The surface of the transcriptional regulator MraZ covered by the binder ran from a pair of helices to neighbouring strands and loops. It offered aromatic and aliphatic side chains, with charged and polar groups among them. The binder, a 72-residue miniprotein, met it through two helices and their connecting loop.

Target sequence: MPGLVVKADSMSPFMGEYRHRLEQNRVTLPGRWRQATTTKAFVLALWPVGVDQHLLALPPGWWAKLLSKTSEGELTDDELAATERVLGGSVAWVELDNAGRLALPEHMVSRAGIAGEVVLVGRLDKFELWEPQRYAEVLQESRKIASSVLKRLKI

Starting binder: DTETQKAKLAILLEIFFLQEEGAENPGLSPEDRAEAQAVKEFAREKIQGHSRRMLDAGDITREEYEAVMAAV

This is the structural model for those sequences.
């Protein structure tokens, strides 16, 4: 294989939700996630752009998939959103340390409102980091919107 | 259309430069820099193909095409 192909050890390494303590701007990634991929570096982004509601962590395999779809086909809404972050957002390269902790830039942590604890939310080929109360509020609002949409469709 | 293809080219270029930043980042291990380099090279390949198709379709000028090729 050419050195251009980047593959995760698993196609969907990031599943589940985990709550961890943020210590000195470092957060431990779940062992299951670390076992599912050999990747130790990510592009970290504030999302949504201009809102900074949470952090999004994008591994190399995600970028490789985006490159393929951008040149060959239609982008999904999620792929377009990540593209917008590349074009206009605050991003940083971050790496897991030898203890399996991800070092988060202080300014990104501050803007995302994360302080003592962080919720790590798996999104299969990427993951998110959230302030826990903010995450709970967004989940509640999402359930309200979904319920409203289902009602309109059934009418 | 031409604007859609230009938007796609811009996306590919931004990914290329982001990966270049990673590939040259002394804060990353040699292994992680190499992985970023591999994604950068994949991005270059896609940029070259996409920009050539745009040139052939008349979506960019030869000058624009050559500028892209020189940048990557």
């Amino acid at each position: 294989m050419p050195g251009l192909v980047v593959k995760a050890d698993s196609m969907s390494p990031f599943m589940g939700e985990y709550r961890h303590r943020l210590e000195q701007n470092r957060v431990t990634l779940p062992g299951r996630w670390r076992q599912a991929t050999t990747t130790k570096a990510f592009v970290l982004a504030l999302w949504p752009v201009g809102v900074d509601q949470h952090l999004l962590a994008l591994p190399p395999g995600w970028w490789a998939k985006l490159l393929s779809k951008t040149s060959e086909g239609e982008l999904t809404d999620d792929e377009l959103a990540a593209t917008e972050r590349v074009l206009g957002g605050s991003v940083a390269w971050v790496e897991l340390d030898n203890a399996g902790r991800l070092a988060l830039p202080e300014h990104m942590v501050s803007r995302a409102g994360i302080a003592g604890e962080v919720v790590l939310v798996g999104r299969l080929d990427k993951f998110e980091l959230w302030e826990p109360q903010r995450y709970a509020e967004v989940l509640q609002e999402s359930r309200k919107i979904a319920s409203s949409v289902l009602k309109r469709l059934k009418i | 259309d031409t604007e859609t293809q230009k938007a796609k080219l811009a996306i590919l270029l931004e990914i290329f430069f982001l990966q270049e930043e990673g590939a040259e980042n002394p804060g990353l291990s040699p292994e992680d820099r190499a992985e970023a380099q591999a994604v950068k090279e994949f991005a270059r390949e896609k940029i070259q193909g996409h920009s050539r198709r745009m040139l052939d379709a008349g979506d960019i000028t030869r000058e624009e095409y050559e500028a892209v090729m020189a940048a990557v």

All structures were computed, and each effect on binding was inferred from those models rather than measured. Every swap was made in the binder, and each variant was compared with the reference, the best design up to that point.

## Variant 1: Leu18 to Phe

Leu18, in the first helix, lay against the target's Val43 and Trp63, and its backbone hydrogen-bonded to Trp93. The swap to Phe was predicted to be strongly deleterious. No reliable complex emerged, perhaps because a rigid ring could not fit where the branched leucine had.

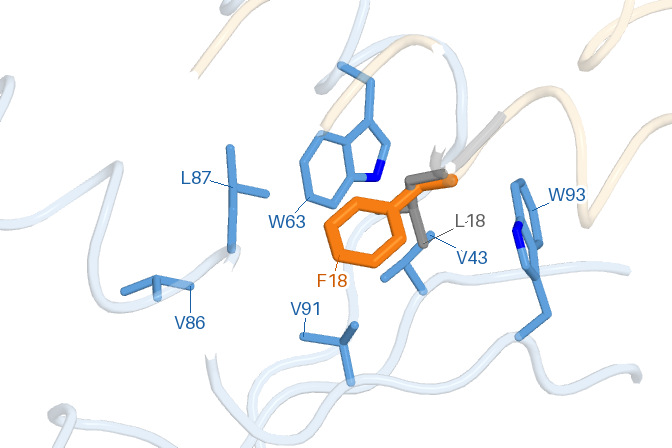
Leu18 to Phe near target Val43, Trp63 and Trp93, with the old side chain gray, the new one orange and target residues blue. In every panel, a dashed line is a polar contact in that particular model; some don't hold up in repeat predictions, and the text doesn't count them.

## Variant 2: His50 to Phe

His50, in the second helix, only grazed the target's Ser71. Phe here was expected to help greatly, and the variant became the reference. The new ring rested on Ser71, probably burying that surface better than the polar histidine. Elsewhere, binder Ile15 gained contact with target Leu87, while binder Phe42 left target Leu4.

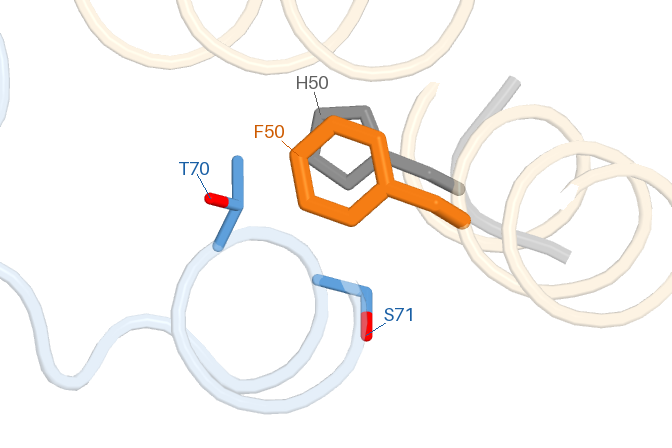
His50 to Phe beside target Thr70 and Ser71.

## Variant 3: Ile15 to Thr

Ile15, in the first helix, sat among the target's Trp63, Leu66, Leu67 and Leu87. Replacing it with Thr was predicted to be deleterious. Threonine kept Trp63 and Leu67 but lost the other leucines, suggesting that it was too small and polar for this hydrophobic patch.

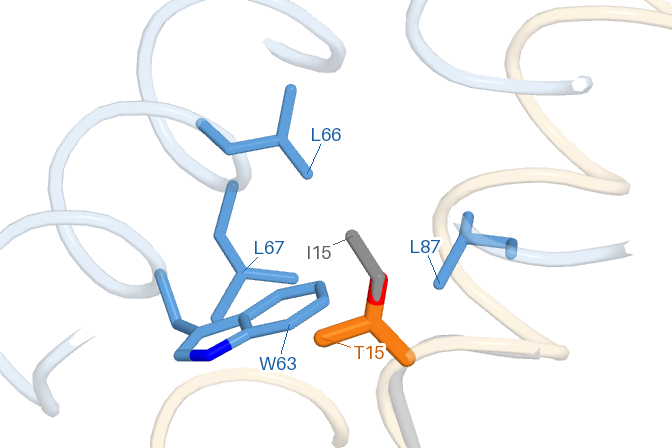
Ile15 to Thr among target Trp63, Leu66, Leu67 and Leu87.

## Variant 4: Leu18 to Phe, Phe42 to Ile

Leu18 touched the target's Val43 and Trp63, while Phe42, in the second helix, covered its Met1, Ala64 and Leu67. Together the swaps were expected to hurt severely. The binder's placement became uncertain, as it had with Phe18 alone, so the effect of Ile42 could not be separated.

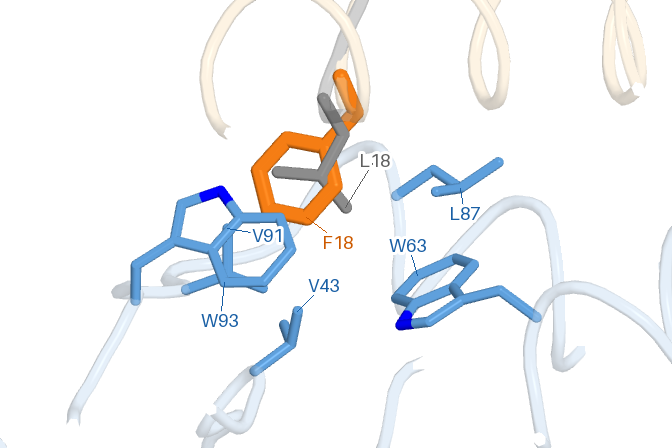
Leu18 to Phe near target Val43, Trp63 and Trp93.

## Variant 5: Ile15 to Phe, Phe42 to Tyr

Ile15 and Phe42 shared the target's Leu67, with Ile15 also touching Trp63 and Phe42 touching Ala64. A strongly deleterious effect was predicted for the pair. No dependable binding mode remained. Crowding at position 15 or an unpartnered hydroxyl at 42 could have been responsible.

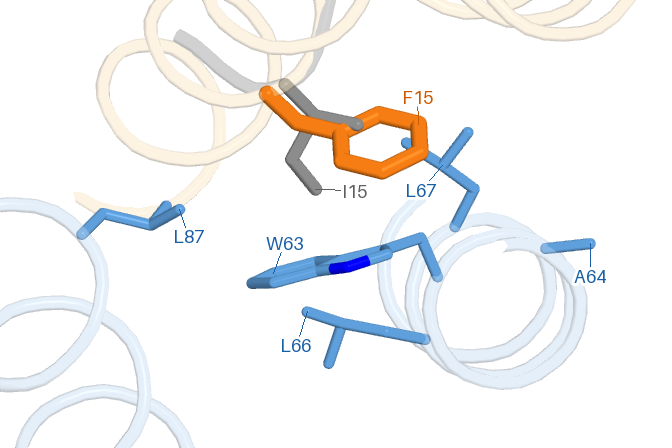
Ile15 to Phe among target Trp63, Leu66, Leu67 and Leu87.

## Variant 6: Leu28 to Ile, Phe50 to Leu

Leu28, in the loop, leaned on the target's Trp93 and Glu95, and Phe50 lay on its Ser71. Although both swaps preserved hydrophobicity, they were expected to hurt badly. The complex could not be modelled with confidence. Side-chain shape may have mattered, though at which position was unclear.

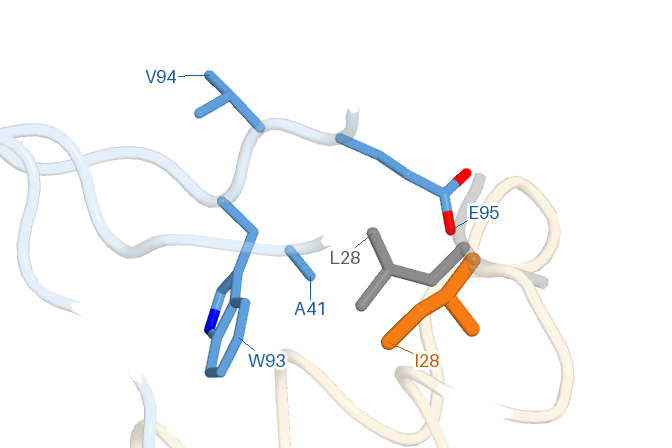
Leu28 to Ile near target Trp93 and Glu95, with the variant laid onto the reference pose.

## Variant 7: Lys46 to Ala

Lys46, in the second helix, touched the target's Ser71 and formed a salt bridge with Glu72. Shortening it to Ala was predicted to be highly deleterious. The model no longer placed the binder reliably, plausibly because alanine supplied neither the charge nor the reach.

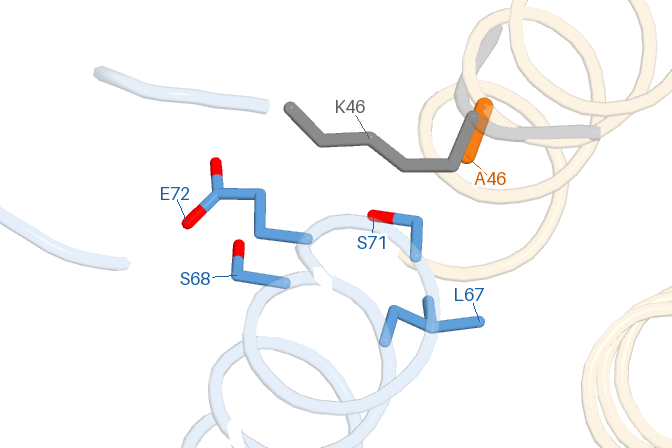
Lys46 to Ala near target Ser71 and Glu72, with the variant superimposed on the reference pose.

## Variant 8: Glu21 to Leu

Glu21, in the first helix, lay against the target's Trp93. Leu in its place was expected to hurt considerably. No credible complex was obtained, a result the original contact did not explain, since leucine often packs well on tryptophan.

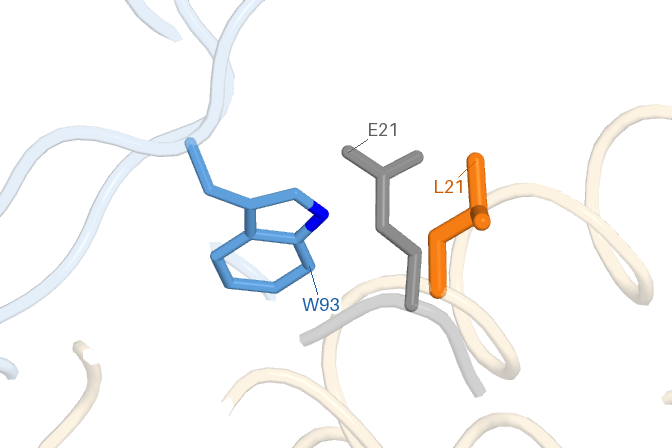
Glu21 to Leu beside target Trp93.

## Variant 9: Lys46 to Leu

This swap put a sizeable nonpolar side chain where Lys46 had met the target's Ser71 and Glu72. The predicted effect was strongly deleterious. As with alanine, the binding mode was uncertain, suggesting that bulk could not replace the salt bridge.

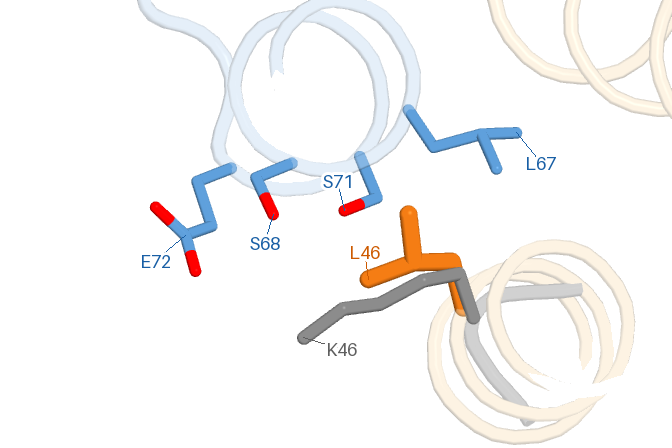
Lys46 to Leu near target Ser71 and Glu72, overlaid on the reference pose.

## Variant 10: Phe42 to Ile

Phe42, which spanned the target's Met1, Ala64 and Leu67, was now changed alone. Ile was expected to hurt substantially. It retained only Leu67, and the first helix loosened: binder Lys8 and Ile11 left target Thr70, and binder Leu12 left Leu67. Binder Asp32 gained hydrogen bonds to the backbone of target Lys40 and Ala41, but these apparently did not make up for the broad ring.

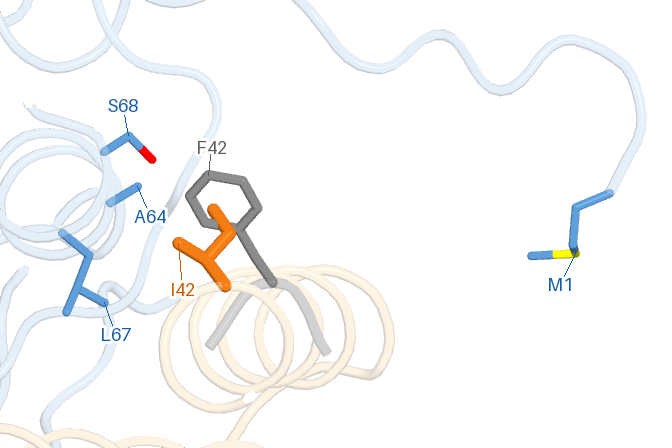
Phe42 to Ile near target Met1, Ala64 and Leu67.

## Variant 11: Glu35 to Ala

Glu35, in the second helix, rested on the target's Pro60. Its swap to Ala was predicted to be deleterious. Alanine scarcely reached Thr39 or Pro60, and target Glu95 lost a hydrogen bond from binder Ser29 and packing from binder Asp32. The longer side chain may have steadied this end of the interface.

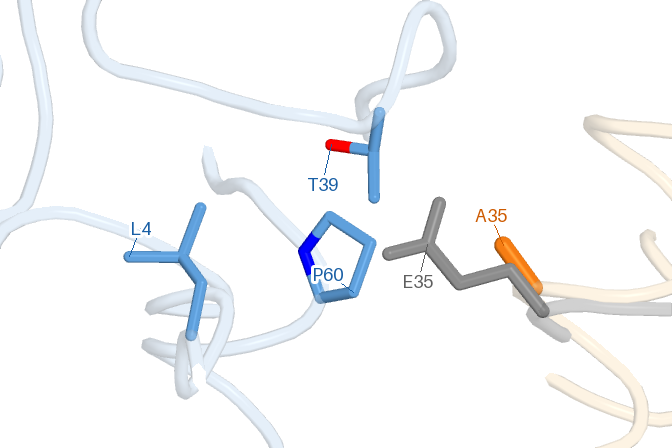
Glu35 to Ala near target Thr39 and Pro60.

## Variant 12: Leu18 to Met

A flexible, unbranched side chain replaced Leu18, the neighbour of the target's Val43 and Trp63. The change was expected to hurt greatly. The binder shifted, and Met18 lay instead against target Leu139 and Ser142. Taken with the Phe result, this suggested that the original site depended on leucine's shape.

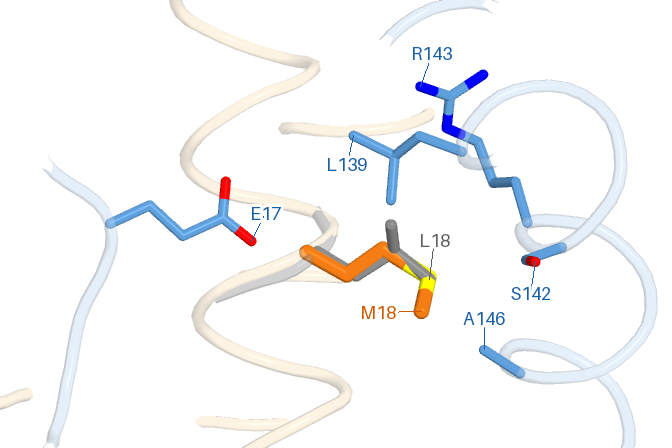
Leu18 to Met near target Leu139 and Ser142, with the old binder laid onto the new pose.

## Variant 13: Glu21 to Lys

This swap reversed the charge of Glu21, next to the target's Trp93. It was predicted to be severely deleterious, and no trustworthy pose resulted. Both Leu and Lys removed the carboxylate, which may therefore have mattered, although the contacts did not show how.

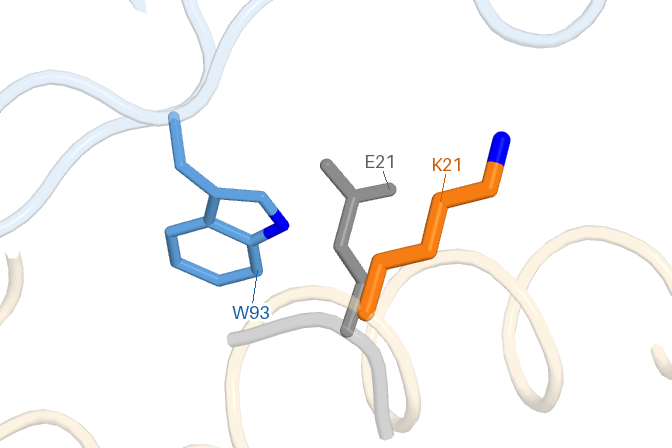
Glu21 to Lys beside target Trp93.

## Variant 14: Glu14 to Arg, Lys46 to Ile

Glu14, in the first helix, touched the target's Leu87, and Lys46 paired with its Glu72. The combination was expected to hurt heavily. The binder's position was unresolved. Losing the salt bridge might have sufficed, given the earlier Lys46 swaps, so little could be concluded about Arg14.

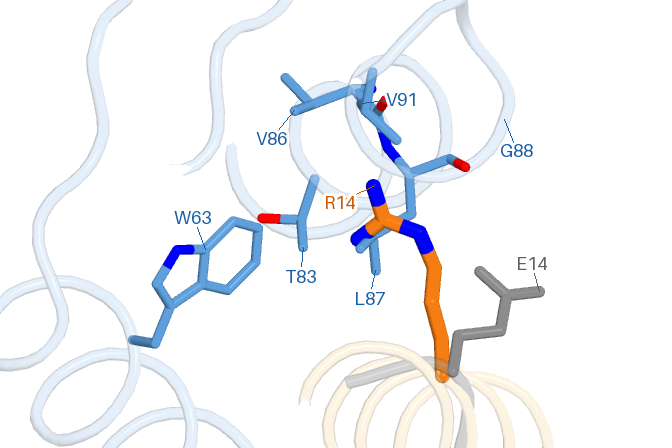
Glu14 to Arg near target Thr83, Val86 and Leu87, with the variant placed in the reference pose.

## Variant 15: Ala7 to Arg

Ala7, early in the first helix, fell just short of real contact with the target's Leu80 and Glu84. Arg was predicted to be beneficial, and this variant, which retained Phe50, became the reference. Arginine lay along Leu80 and formed a salt bridge with Glu84, its length and charge apparently suiting both. Binder Lys46 also gained packing against target Glu72.

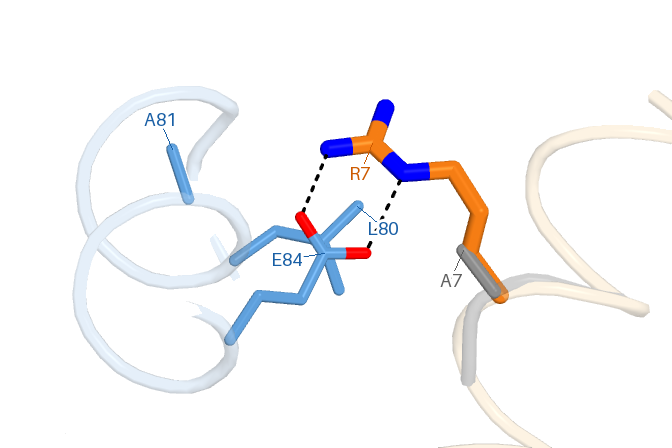
Ala7 to Arg near target Leu80, Ala81 and Glu84.

## Variant 16: Lys8 to Phe

Lys8, in the first helix, lay on the target's Thr70. Introducing Phe was expected to hurt sharply. The model gave no convincing complex, possibly because a stiff ring could not settle against the target helix as a flexible lysine could.

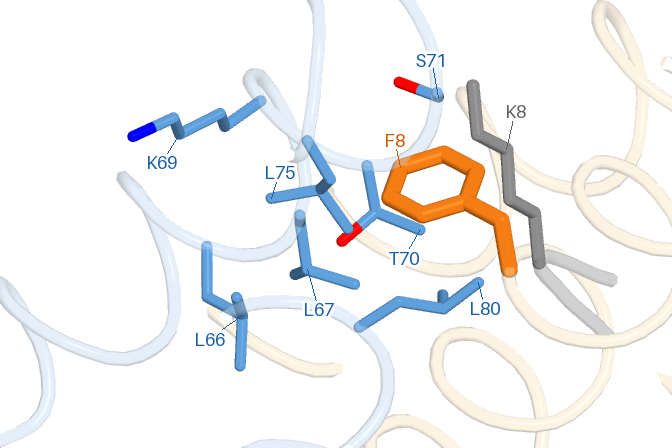
Lys8 to Phe near target Leu66, Lys69 and Thr70, superimposed on the reference pose.

## Variant 17: Asp32 to Ser, Ala43 to Gly

Both positions belonged to the second helix. Asp32 touched the target's Lys40, Ala41 and the like-charged Glu95, while Ala43 touched its Leu67. Jointly the swaps were predicted to be beneficial, and both entered the reference. Ser32 hydrogen-bonded to Glu95, whereas Gly43 hardly met Leu67. Binder Glu35 gained packing on target Thr39 and Lys40 and a hydrogen bond to the Lys40 backbone, while binder Phe42 left target Met1. Relief of charge repulsion was a plausible explanation, but neither swap was tested alone.

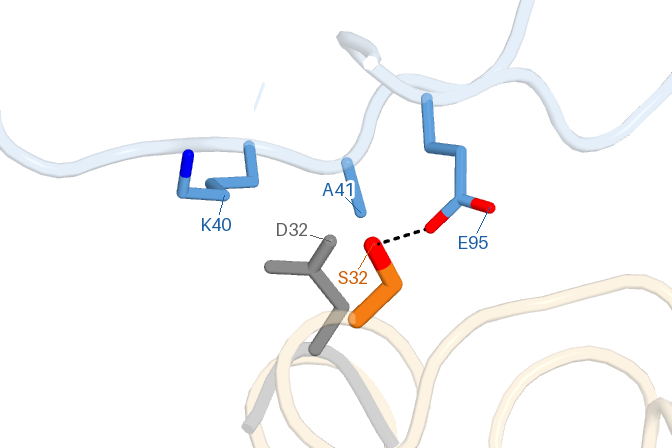
Asp32 to Ser near target Lys40, Ala41 and Glu95.

## Variant 18: Ile11 to Leu

Ile11, in the first helix, contacted the target's Thr70, Thr83, Glu84 and Leu87. The swap to Leu was predicted to be neutral, and the reference was kept. Leucine traded Thr70 and Glu84 for Leu80. Binder Glu14 and Ile15 left target Leu87, and binder Lys46 lost packing on target Glu72. The new contact may have offset these losses.

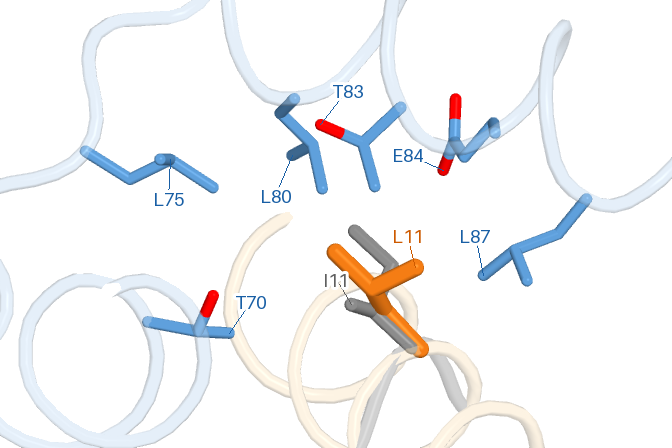
Ile11 to Leu among target Thr70, Leu80, Thr83, Glu84 and Leu87.

## What the target favored

Variant 17 was the best overall, carrying Arg7, Ser32, Gly43 and Phe50. Its interface was modelled with confidence, and its predicted binding was far better than that of the starting design.

Final binder: DTETQKRKLAILLEIFFLQEEGAENPGLSPESRAEAQAVKEFGREKIQGFSRRMLDAGDITREEYEAVMAAV

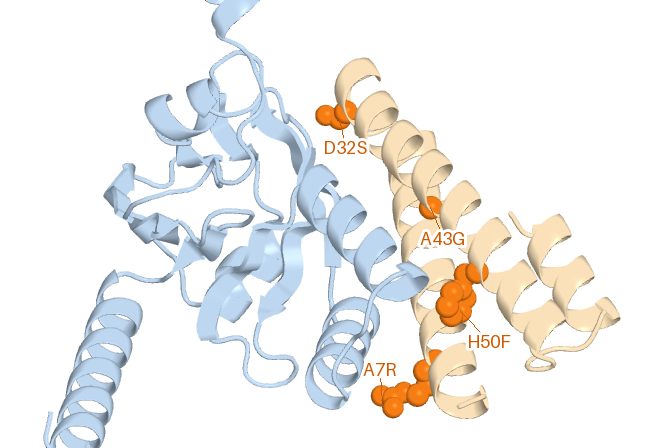
The final complex, with the target pale blue, the binder pale orange and side chains that differ from the start as orange spheres.

The predictions favored a closely fitted hydrophobic core: binder Ile15 against target Trp63 and its nearby leucines, Leu18 against Val43 and Trp63, and Phe42 over Ala64 and Leu67. Phe50 extended this cover to target Ser71, while position 11 accepted either Ile or Leu.

Around the core, they favored long, positive side chains at binder positions 7 and 46, facing target Glu84 and Glu72. Neutral Ser32 appeared to suit target Glu95, at least in combination with Gly43. Binder Lys8, Glu21 and Glu35 were best retained, beside target Thr70, Trp93 and Pro60 respectively.

The models argued against shrinking or reshaping the core residues at 15, 18 and 42, removing the charge at 46, and assuming that a more hydrophobic side chain would always help. The modelled gains came from variants that filled a loose contact or better matched an acidic residue on the target.